Tuning a minibinder against a CdiA tRNA nuclease domain

The starting design was an 86-residue minibinder that laid its strands against a bacterial protein containing the C-terminal tRNA nuclease domain of CdiA. All structures and binding effects described here were computed, and none was measured.

Target: MSKKYEVVVKTDLIDSPHDHEMTAAVILAHHFKTNVIFLRPERKKTPDIEANGTKWEVKSPKGDGRKTIDNNLRTARKQSHNIVIDLRRAKLHQKKAEARIRYYLASGPHDIKRLKIITKARKIIDIL

Starting design: MEFKGKKIRITYTEVENDKLKEVTIEAEILGAKYDDDPVIFWVKYKGEKLKAYHFLNGTPVVIPLPKGEKPTYVGDEKTFRKYVLN

Folding the sequences together gives this model.
Amino acid sequence: MSKKYEVVVKTDLIDSPHDHEMTAAVILAHHFKTNVIFLRPERKKTPDIEANGTKWEVKSPKGDGRKTIDNNLRTARKQSHNIVIDLRRAKLHQKKAEARIRYYLASGPHDIKRLKIITKARKIIDIL
Amino acid sequence: MEFKGKKIRITYTEVENDKLKEVTIEAEILGAKYDDDPVIFWVKYKGEKLKAYHFLNGTPVVIPLPKGEKPTYVGDEKTFRKYVLN
Repeated sequence: MSKKYEVVVKTDLIDSPHDHEMTAAVILAHHFKTNVIFLRPERKKTPDIEANGTKWEVKSPKGDGRKTIDNNLRTARKQSHNIVIDLRRAKLHQKKAEARIRYYLASGPHDIKRLKIITKARKIIDIL
Repeated sequence: MEFKGKKIRITYTEVENDKLKEVTIEAEILGAKYDDDPVIFWVKYKGEKLKAYHFLNGTPVVIPLPKGEKPTYVGDEKTFRKYVLN
């Protein structure tokens, strides 16, 4: 028996989430079994997402190289300790992207506390 | 694809005074898009243009039409008709 869950937009209309961000939020709401809220972003490029009081930074890389993963993790860390990497638009094969993420986490100091991946099959993988 | 004058009923949640409130509208269809999940409708309701996302595993999400975005028809008419009021 599935509970209804909701994605709520609290940002001004000028900064409406992109379609892929809306879909990611719904996938996360299903995974958390709770509401996911788009908050007013401090910067215009990526809306902040909140679930169960935890703020998540969601990145949706489109490239096919290891540098794409590293750059997305580096920028996401500046915004939150809790990161989602949405691979649905990435050209890099999922297993390779996952391996690169794990390598990044093992290769040096970082302050990431939670990291989740959204797969092309719309599944969640918990990395941290 | 011909949905001129056709309507869709959408039940979704808004925030009102920091509380969730369920809202139901019947709105004129301006466009529709299907490329898996969600099914998207662009609609007009009381003079306002809105964008509605319909997800398989969730309640619809409705926002005002994003600036610069134009309603269109992309995808499968059979899928869209499942939402259209008769």

The binder's Tyr53, Phe55 and Val61 gathered around Met22 on a target helix, while its Lys51 and Tyr53 made polar contacts with the helix's Asp19. Binder residues Thr13, Val15 and Ile63 met the target strand running from Glu6 to Val9, and the binder's Asp36 and Asp37 reached the target's Arg122.

1. The opening edit was Thr13 to Arg, in the first strand, where threonine hydrogen-bonded to the target's Glu6. The variant ranked worse. Arginine made a salt bridge with Glu6, but an exposed charge pair may not repay the cost of restraining such a flexible side chain.

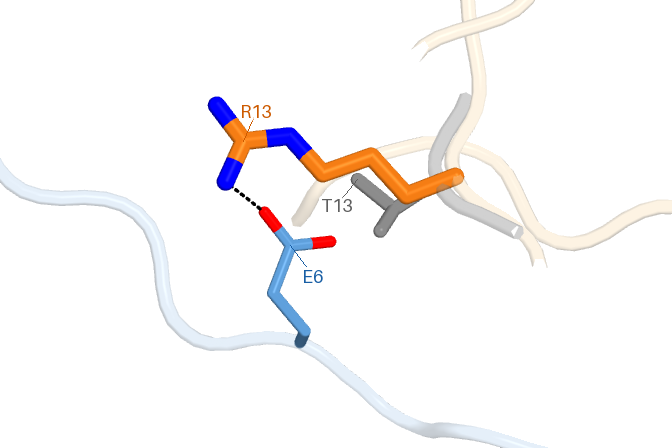
Thr13 to Arg beside target Glu6, with the old side chain gray, the new one orange and target residues blue. These views use one predicted model apiece and draw its polar contacts as dashes; only those that persist from model to model count as bonds in the text.

2. Leu20 to Ala, Tyr53 to Leu and Phe55 to Pro came together. The leucine grazed the target's Val8 and Asn35, and both aromatics rested on its helix. Predicted binding diminished sharply, and no reliable placement emerged. Losing two rings probably hollowed out the interface, and proline may have disrupted the fourth strand.

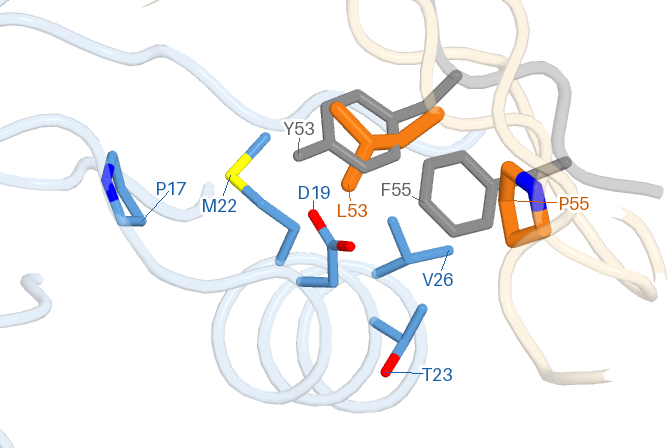
Tyr53 to Leu and Phe55 to Pro near target Asp19, Met22, Thr23 and Val26.

3. Asp36 to Asn and Asp37 to Asn altered the loop holding the target's Arg122, through a salt bridge and a backbone hydrogen bond respectively. This variant ranked far worse, with its position left uncertain. Asparagine keeps roughly the same shape, so the missing negative charge was the likely cause.

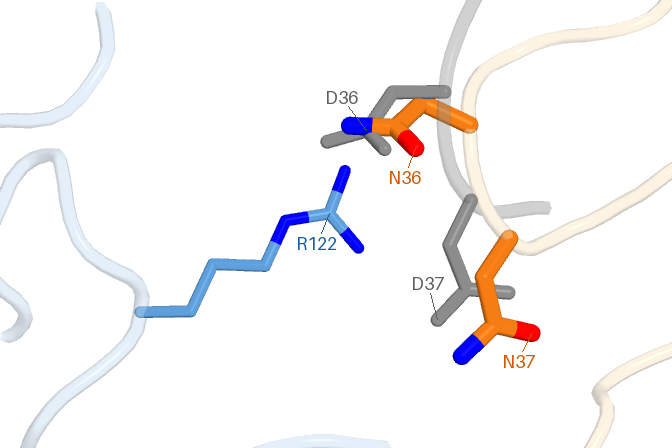
Asp36 to Asn and Asp37 to Asn beside target Arg122.

4. Val15 to Phe changed a first-strand residue touching the target's Val8, while Lys4 to Glu and Leu56 to Lys changed loop residues with no steady partner. The combination was predicted to boost binding and became the current lead. Phenylalanine spread across the target's Val8, Lys10 and Ile37, a plausible gain, though the three edits were not separated.

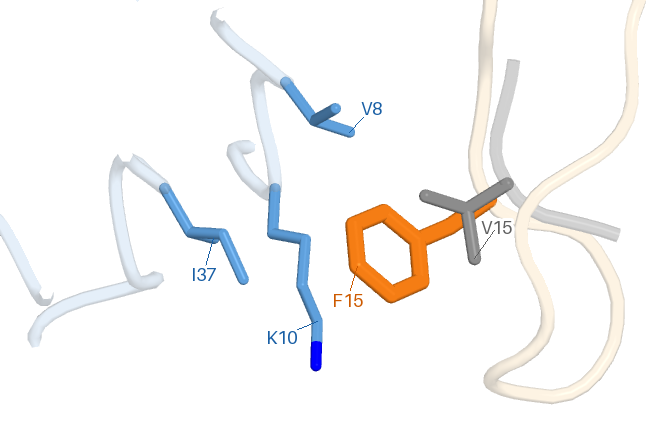
Val15 to Phe with target Val8, Lys10 and Ile37.

5. Lys33 to Glu and Ile40 to Asn replaced two residues skimming the target's Asp19, and Ile63 to Ser replaced one lying against its Val9. The variant was predicted to bind far more weakly and could not be placed with confidence. Glutamate may have repelled Asp19, while the other edits removed hydrophobic bulk from the strands.

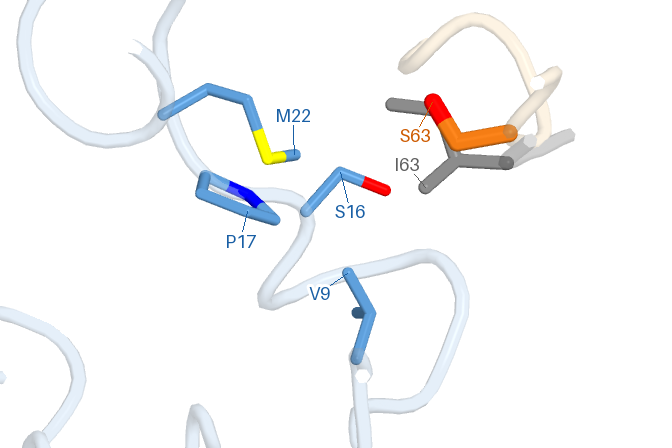
Ile63 to Ser, overlaid on the earlier complex, near target Val9 and Met22.

6. Phe55 to Tyr added a hydroxyl to the ring covering the target's Met22, Thr23 and Val26. It ranked better and became the current lead. The ring kept those contacts and gained hydrogen bonds to Thr23, including its backbone, which probably explained the improvement.

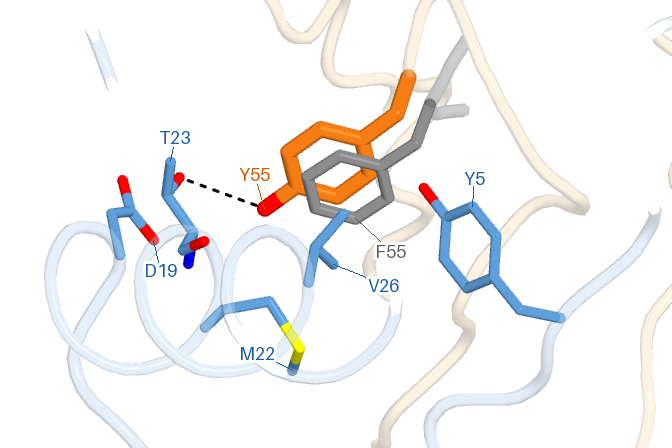
Phe55 to Tyr against target Met22, Thr23 and Val26.

7. Asn57 to Asp charged a loop residue that had a backbone hydrogen bond with the target's His30. Predicted binding was essentially unchanged, and the edit was not kept. The bond persisted, as suits a contact made through the backbone.

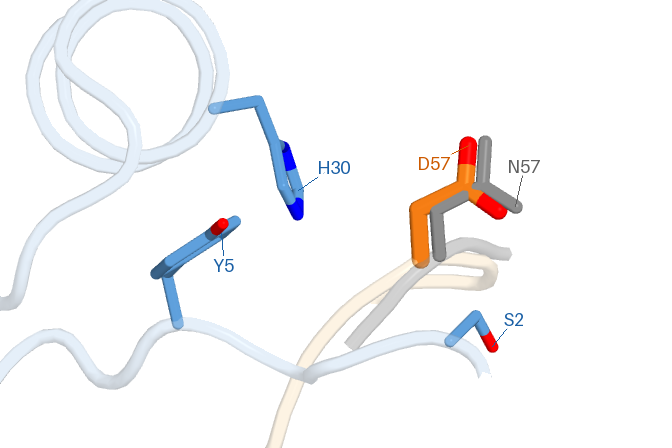
Asn57 to Asp near target Tyr5 and His30.

8. Phe3 to Leu, in a loop, and Pro60 to Lys, in the fifth strand, involved residues with no lasting target contact. The pair was predicted to bind more tightly and was carried forward. Lys60 only brushed the target's Glu6; elsewhere, binder Thr59 settled against target Val26, and binder Leu20 left target Val8. Removing proline may have relaxed the strand, but the contacts gave no clear explanation.

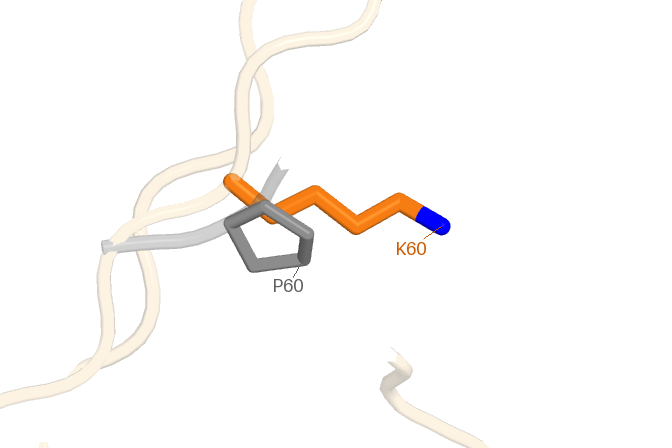
Pro60 to Lys, with no target residue close enough to draw.

9. Lys51 to Ala and Tyr53 to Glu replaced two polar partners of the target's Asp19. Alongside came Asn57 to Leu, which altered a residue lightly touching the target's Lys4, Val26 and His30. The variant ranked far worse and had no dependable binding arrangement. Removing a positive charge and adding a negative one likely turned attraction to Asp19 into repulsion.

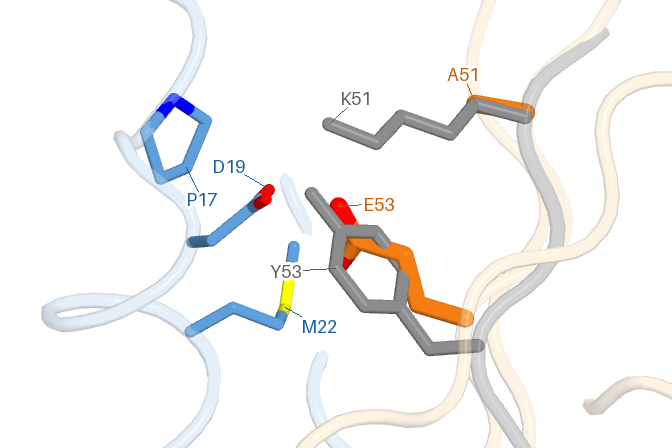
Lys51 to Ala and Tyr53 to Glu, overlaid on the earlier complex, near target Asp19 and Met22.

10. Asp37 to Asn and Lys51 to Gln neutralized the salt-bridge partners of the target's Arg122 and Asp19, while Leu20 to Gly removed a marginal contact with its Val8 and Asn35. Together they were predicted to diminish binding greatly. The binder docked differently, with Asn37 and Gln51 disengaged and Gly20 just reaching target Lys96. The two charge pairs may have helped fix its orientation.

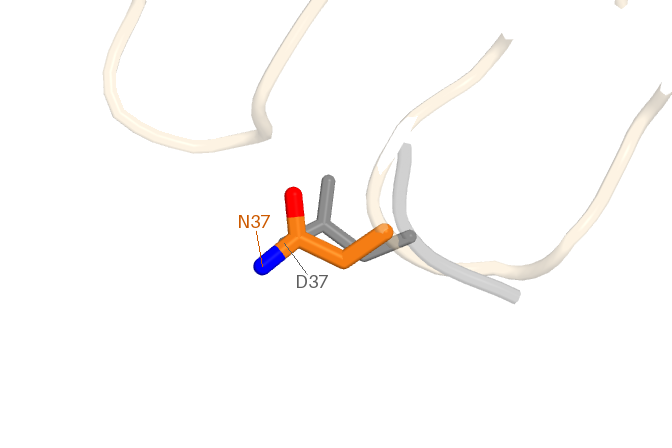
Asp37 to Asn in superimposed binders, with no target residue close enough to draw.

11. Pro38 to Thr, Gly58 to Lys and Pro66 to Tyr changed residues that, respectively, grazed the target's Thr23, grazed its Lys4 and leaned on its Ser16. The result ranked much worse, without a trustworthy placement. Proline and glycine shape the backbone, so these swaps may have distorted the binding face.

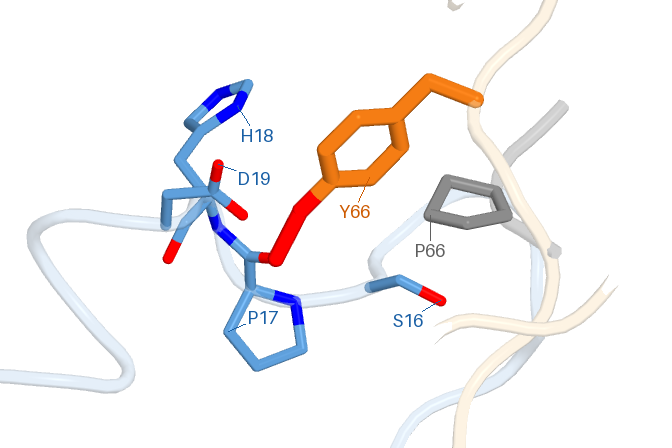
Pro66 to Tyr near target Ser16, Pro17, His18 and Asp19.

12. Tyr53 to Trp enlarged the ring contacting the target's Asp19 and Met22, Tyr55 to Phe removed the hydroxyl bonded to its Thr23, and Leu85 to Ile changed a loop residue away from the interface. This variant was predicted to bind more tightly and became the current lead. Trp53 still hydrogen-bonded to Asp19 and touched Met22, while Phe55 kept only its packing. The larger indole may have offset the lost hydrogen bonds, though it was never tested alone.

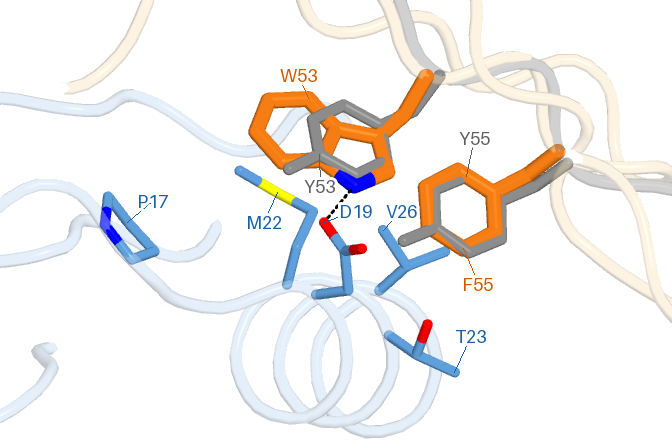
Tyr53 to Trp and Tyr55 to Phe near target Asp19, Met22, Thr23 and Val26.

13. Phe15 to Leu shrank the side chain on the target's Val8 and Lys10, Trp53 to Tyr shrank the one on its Asp19 and Met22, and Ile85 to Leu made a distant swap. The variant ranked worse. Both interface positions kept their partners, so smaller side chains perhaps just covered them less fully.

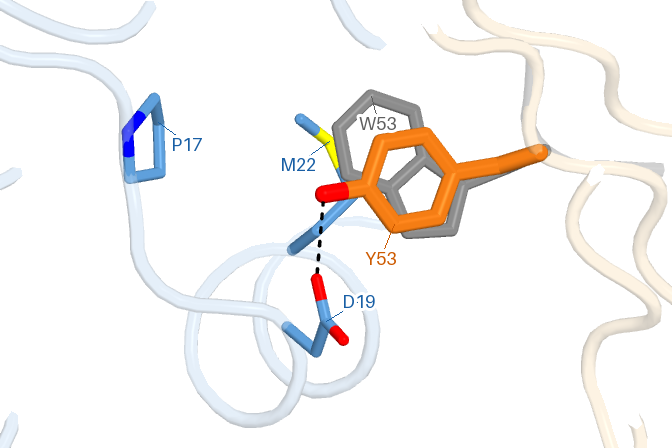
Trp53 to Tyr near target Pro17, Asp19 and Met22.

14. Val61 to Ile lengthened a fifth-strand residue resting on the target's Met22. The ranking hardly moved, and valine stayed. Isoleucine also reached target Val7, suggesting room for an extra methyl group but little reward.

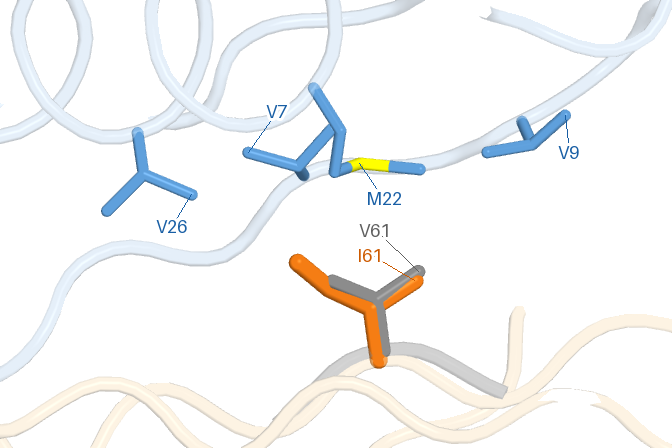
Val61 to Ile among target Val7, Val9, Met22 and Val26.

15. Ile40 to Val trimmed a third-strand residue in faint contact with the target's Asp19. Predicted binding stayed about level, so the current lead stood. That contact, apparently dispensable, vanished, and binder Asp36 gained a salt bridge with target Arg122.

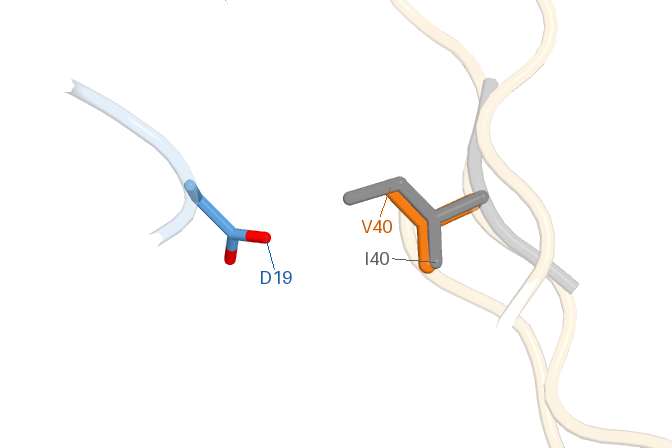
Ile40 to Val near target Asp19.

16. Ile40 to Met revisited that position near the target's Asp19, and Phe55 to Leu replaced the ring on its Met22, Thr23 and Val26. Binding was predicted to be far weaker, with no convincing docked structure. Leucine may have covered the helix poorly, or unbranched methionine may have unsettled the third strand.

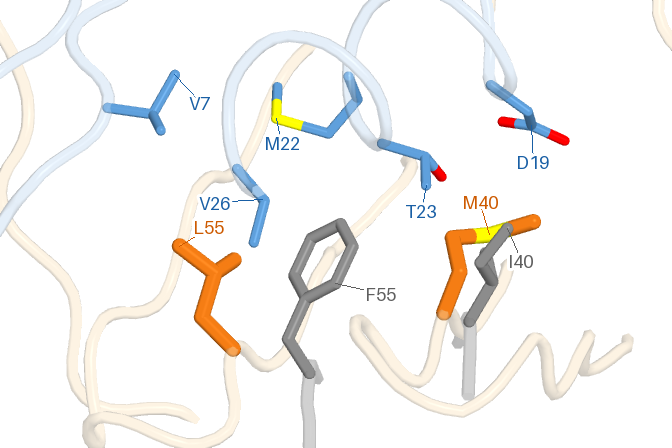
Ile40 to Met and Phe55 to Leu near target Asp19, Met22, Thr23 and Val26.

17. Phe15 to Leu, at the target's Val8 and Lys10, was joined by Pro38 to Tyr and Pro66 to Lys, loop edits beside its Thr23 and Ser16. The variant ranked worse. Leu15 held only Lys10, Tyr38 met target Asp19, and Lys66 made glancing contacts. Binder Asp18 gained a salt bridge to Lys10, but binder Lys33 lost one to Asp19, and binder Asp37 lost its backbone bond to target Arg122. The reshuffling probably cost more than it returned.

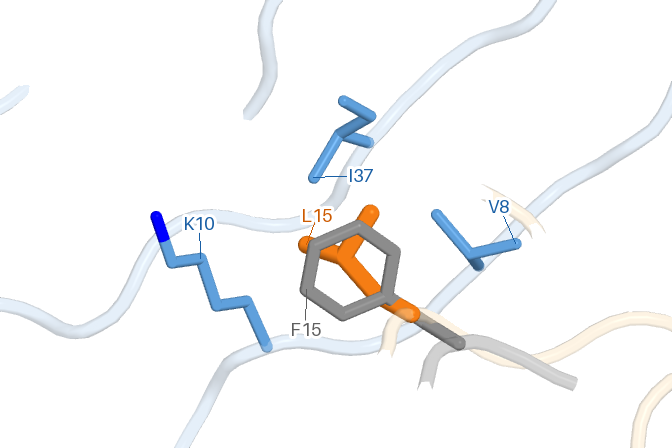
Phe15 to Leu with target Val8, Lys10 and Ile37.

18. Gly58 to Tyr and Thr59 to Tyr put rings in the fifth strand, where glycine skirted the target's Lys4 and threonine touched its Val26 and bonded to its Tyr5 backbone. The pair was predicted to diminish binding sharply. Tyr58 found no steady partner, and although Tyr59 kept its contacts and added packing with target Tyr5 and Glu6, binder Thr13 lost its hydrogen bond to Glu6. Crowding or backbone strain may have been responsible.

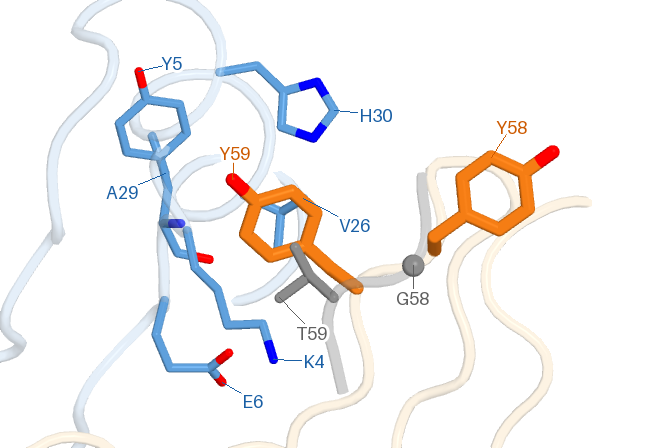
Gly58 to Tyr and Thr59 to Tyr near target Lys4, Tyr5, Glu6 and Val26.

The best design was variant 12, which ranked far better than the start and had a confidently predicted interface. It carried Phe3 to Leu, Lys4 to Glu, Val15 to Phe, Tyr53 to Trp, Leu56 to Lys, Pro60 to Lys and Leu85 to Ile.

Final design: MELEGKKIRITYTEFENDKLKEVTIEAEILGAKYDDDPVIFWVKYKGEKLKAWHFKNGTKVVIPLPKGEKPTYVGDEKTFRKYVIN

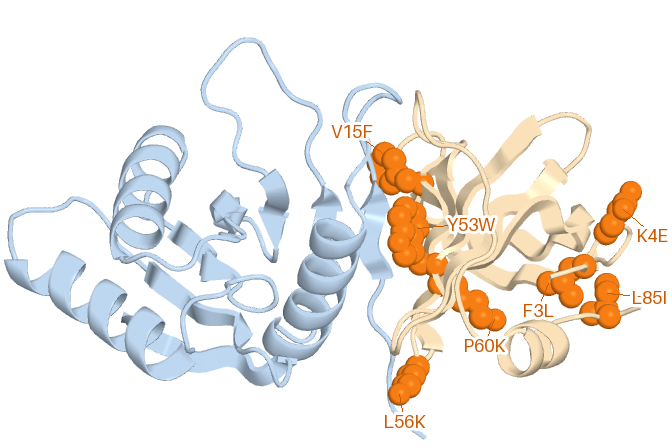
The final complex, with the target pale blue, the binder pale orange and side chains that differ from the start as orange spheres.

For this target, the predictions favored aromatic cover of the helix around Met22, supplied by binder Trp53 and by Phe or Tyr at position 55, with Val or Ile at 61. Along the target strand from Glu6 to Val9, they favored the binder's compact Thr13, aromatic Phe15 and hydrophobic Ile63. Complementary charges flanked this core: binder Lys33 and Lys51 for target Asp19, and an acidic loop including binder Asp37 for target Arg122.

The predictions disfavored neutralizing those charges, placing acids near Asp19, shrinking the aromatics, and replacing binder Gly58 or the prolines at 38 and 66, although most of that evidence came from combined edits.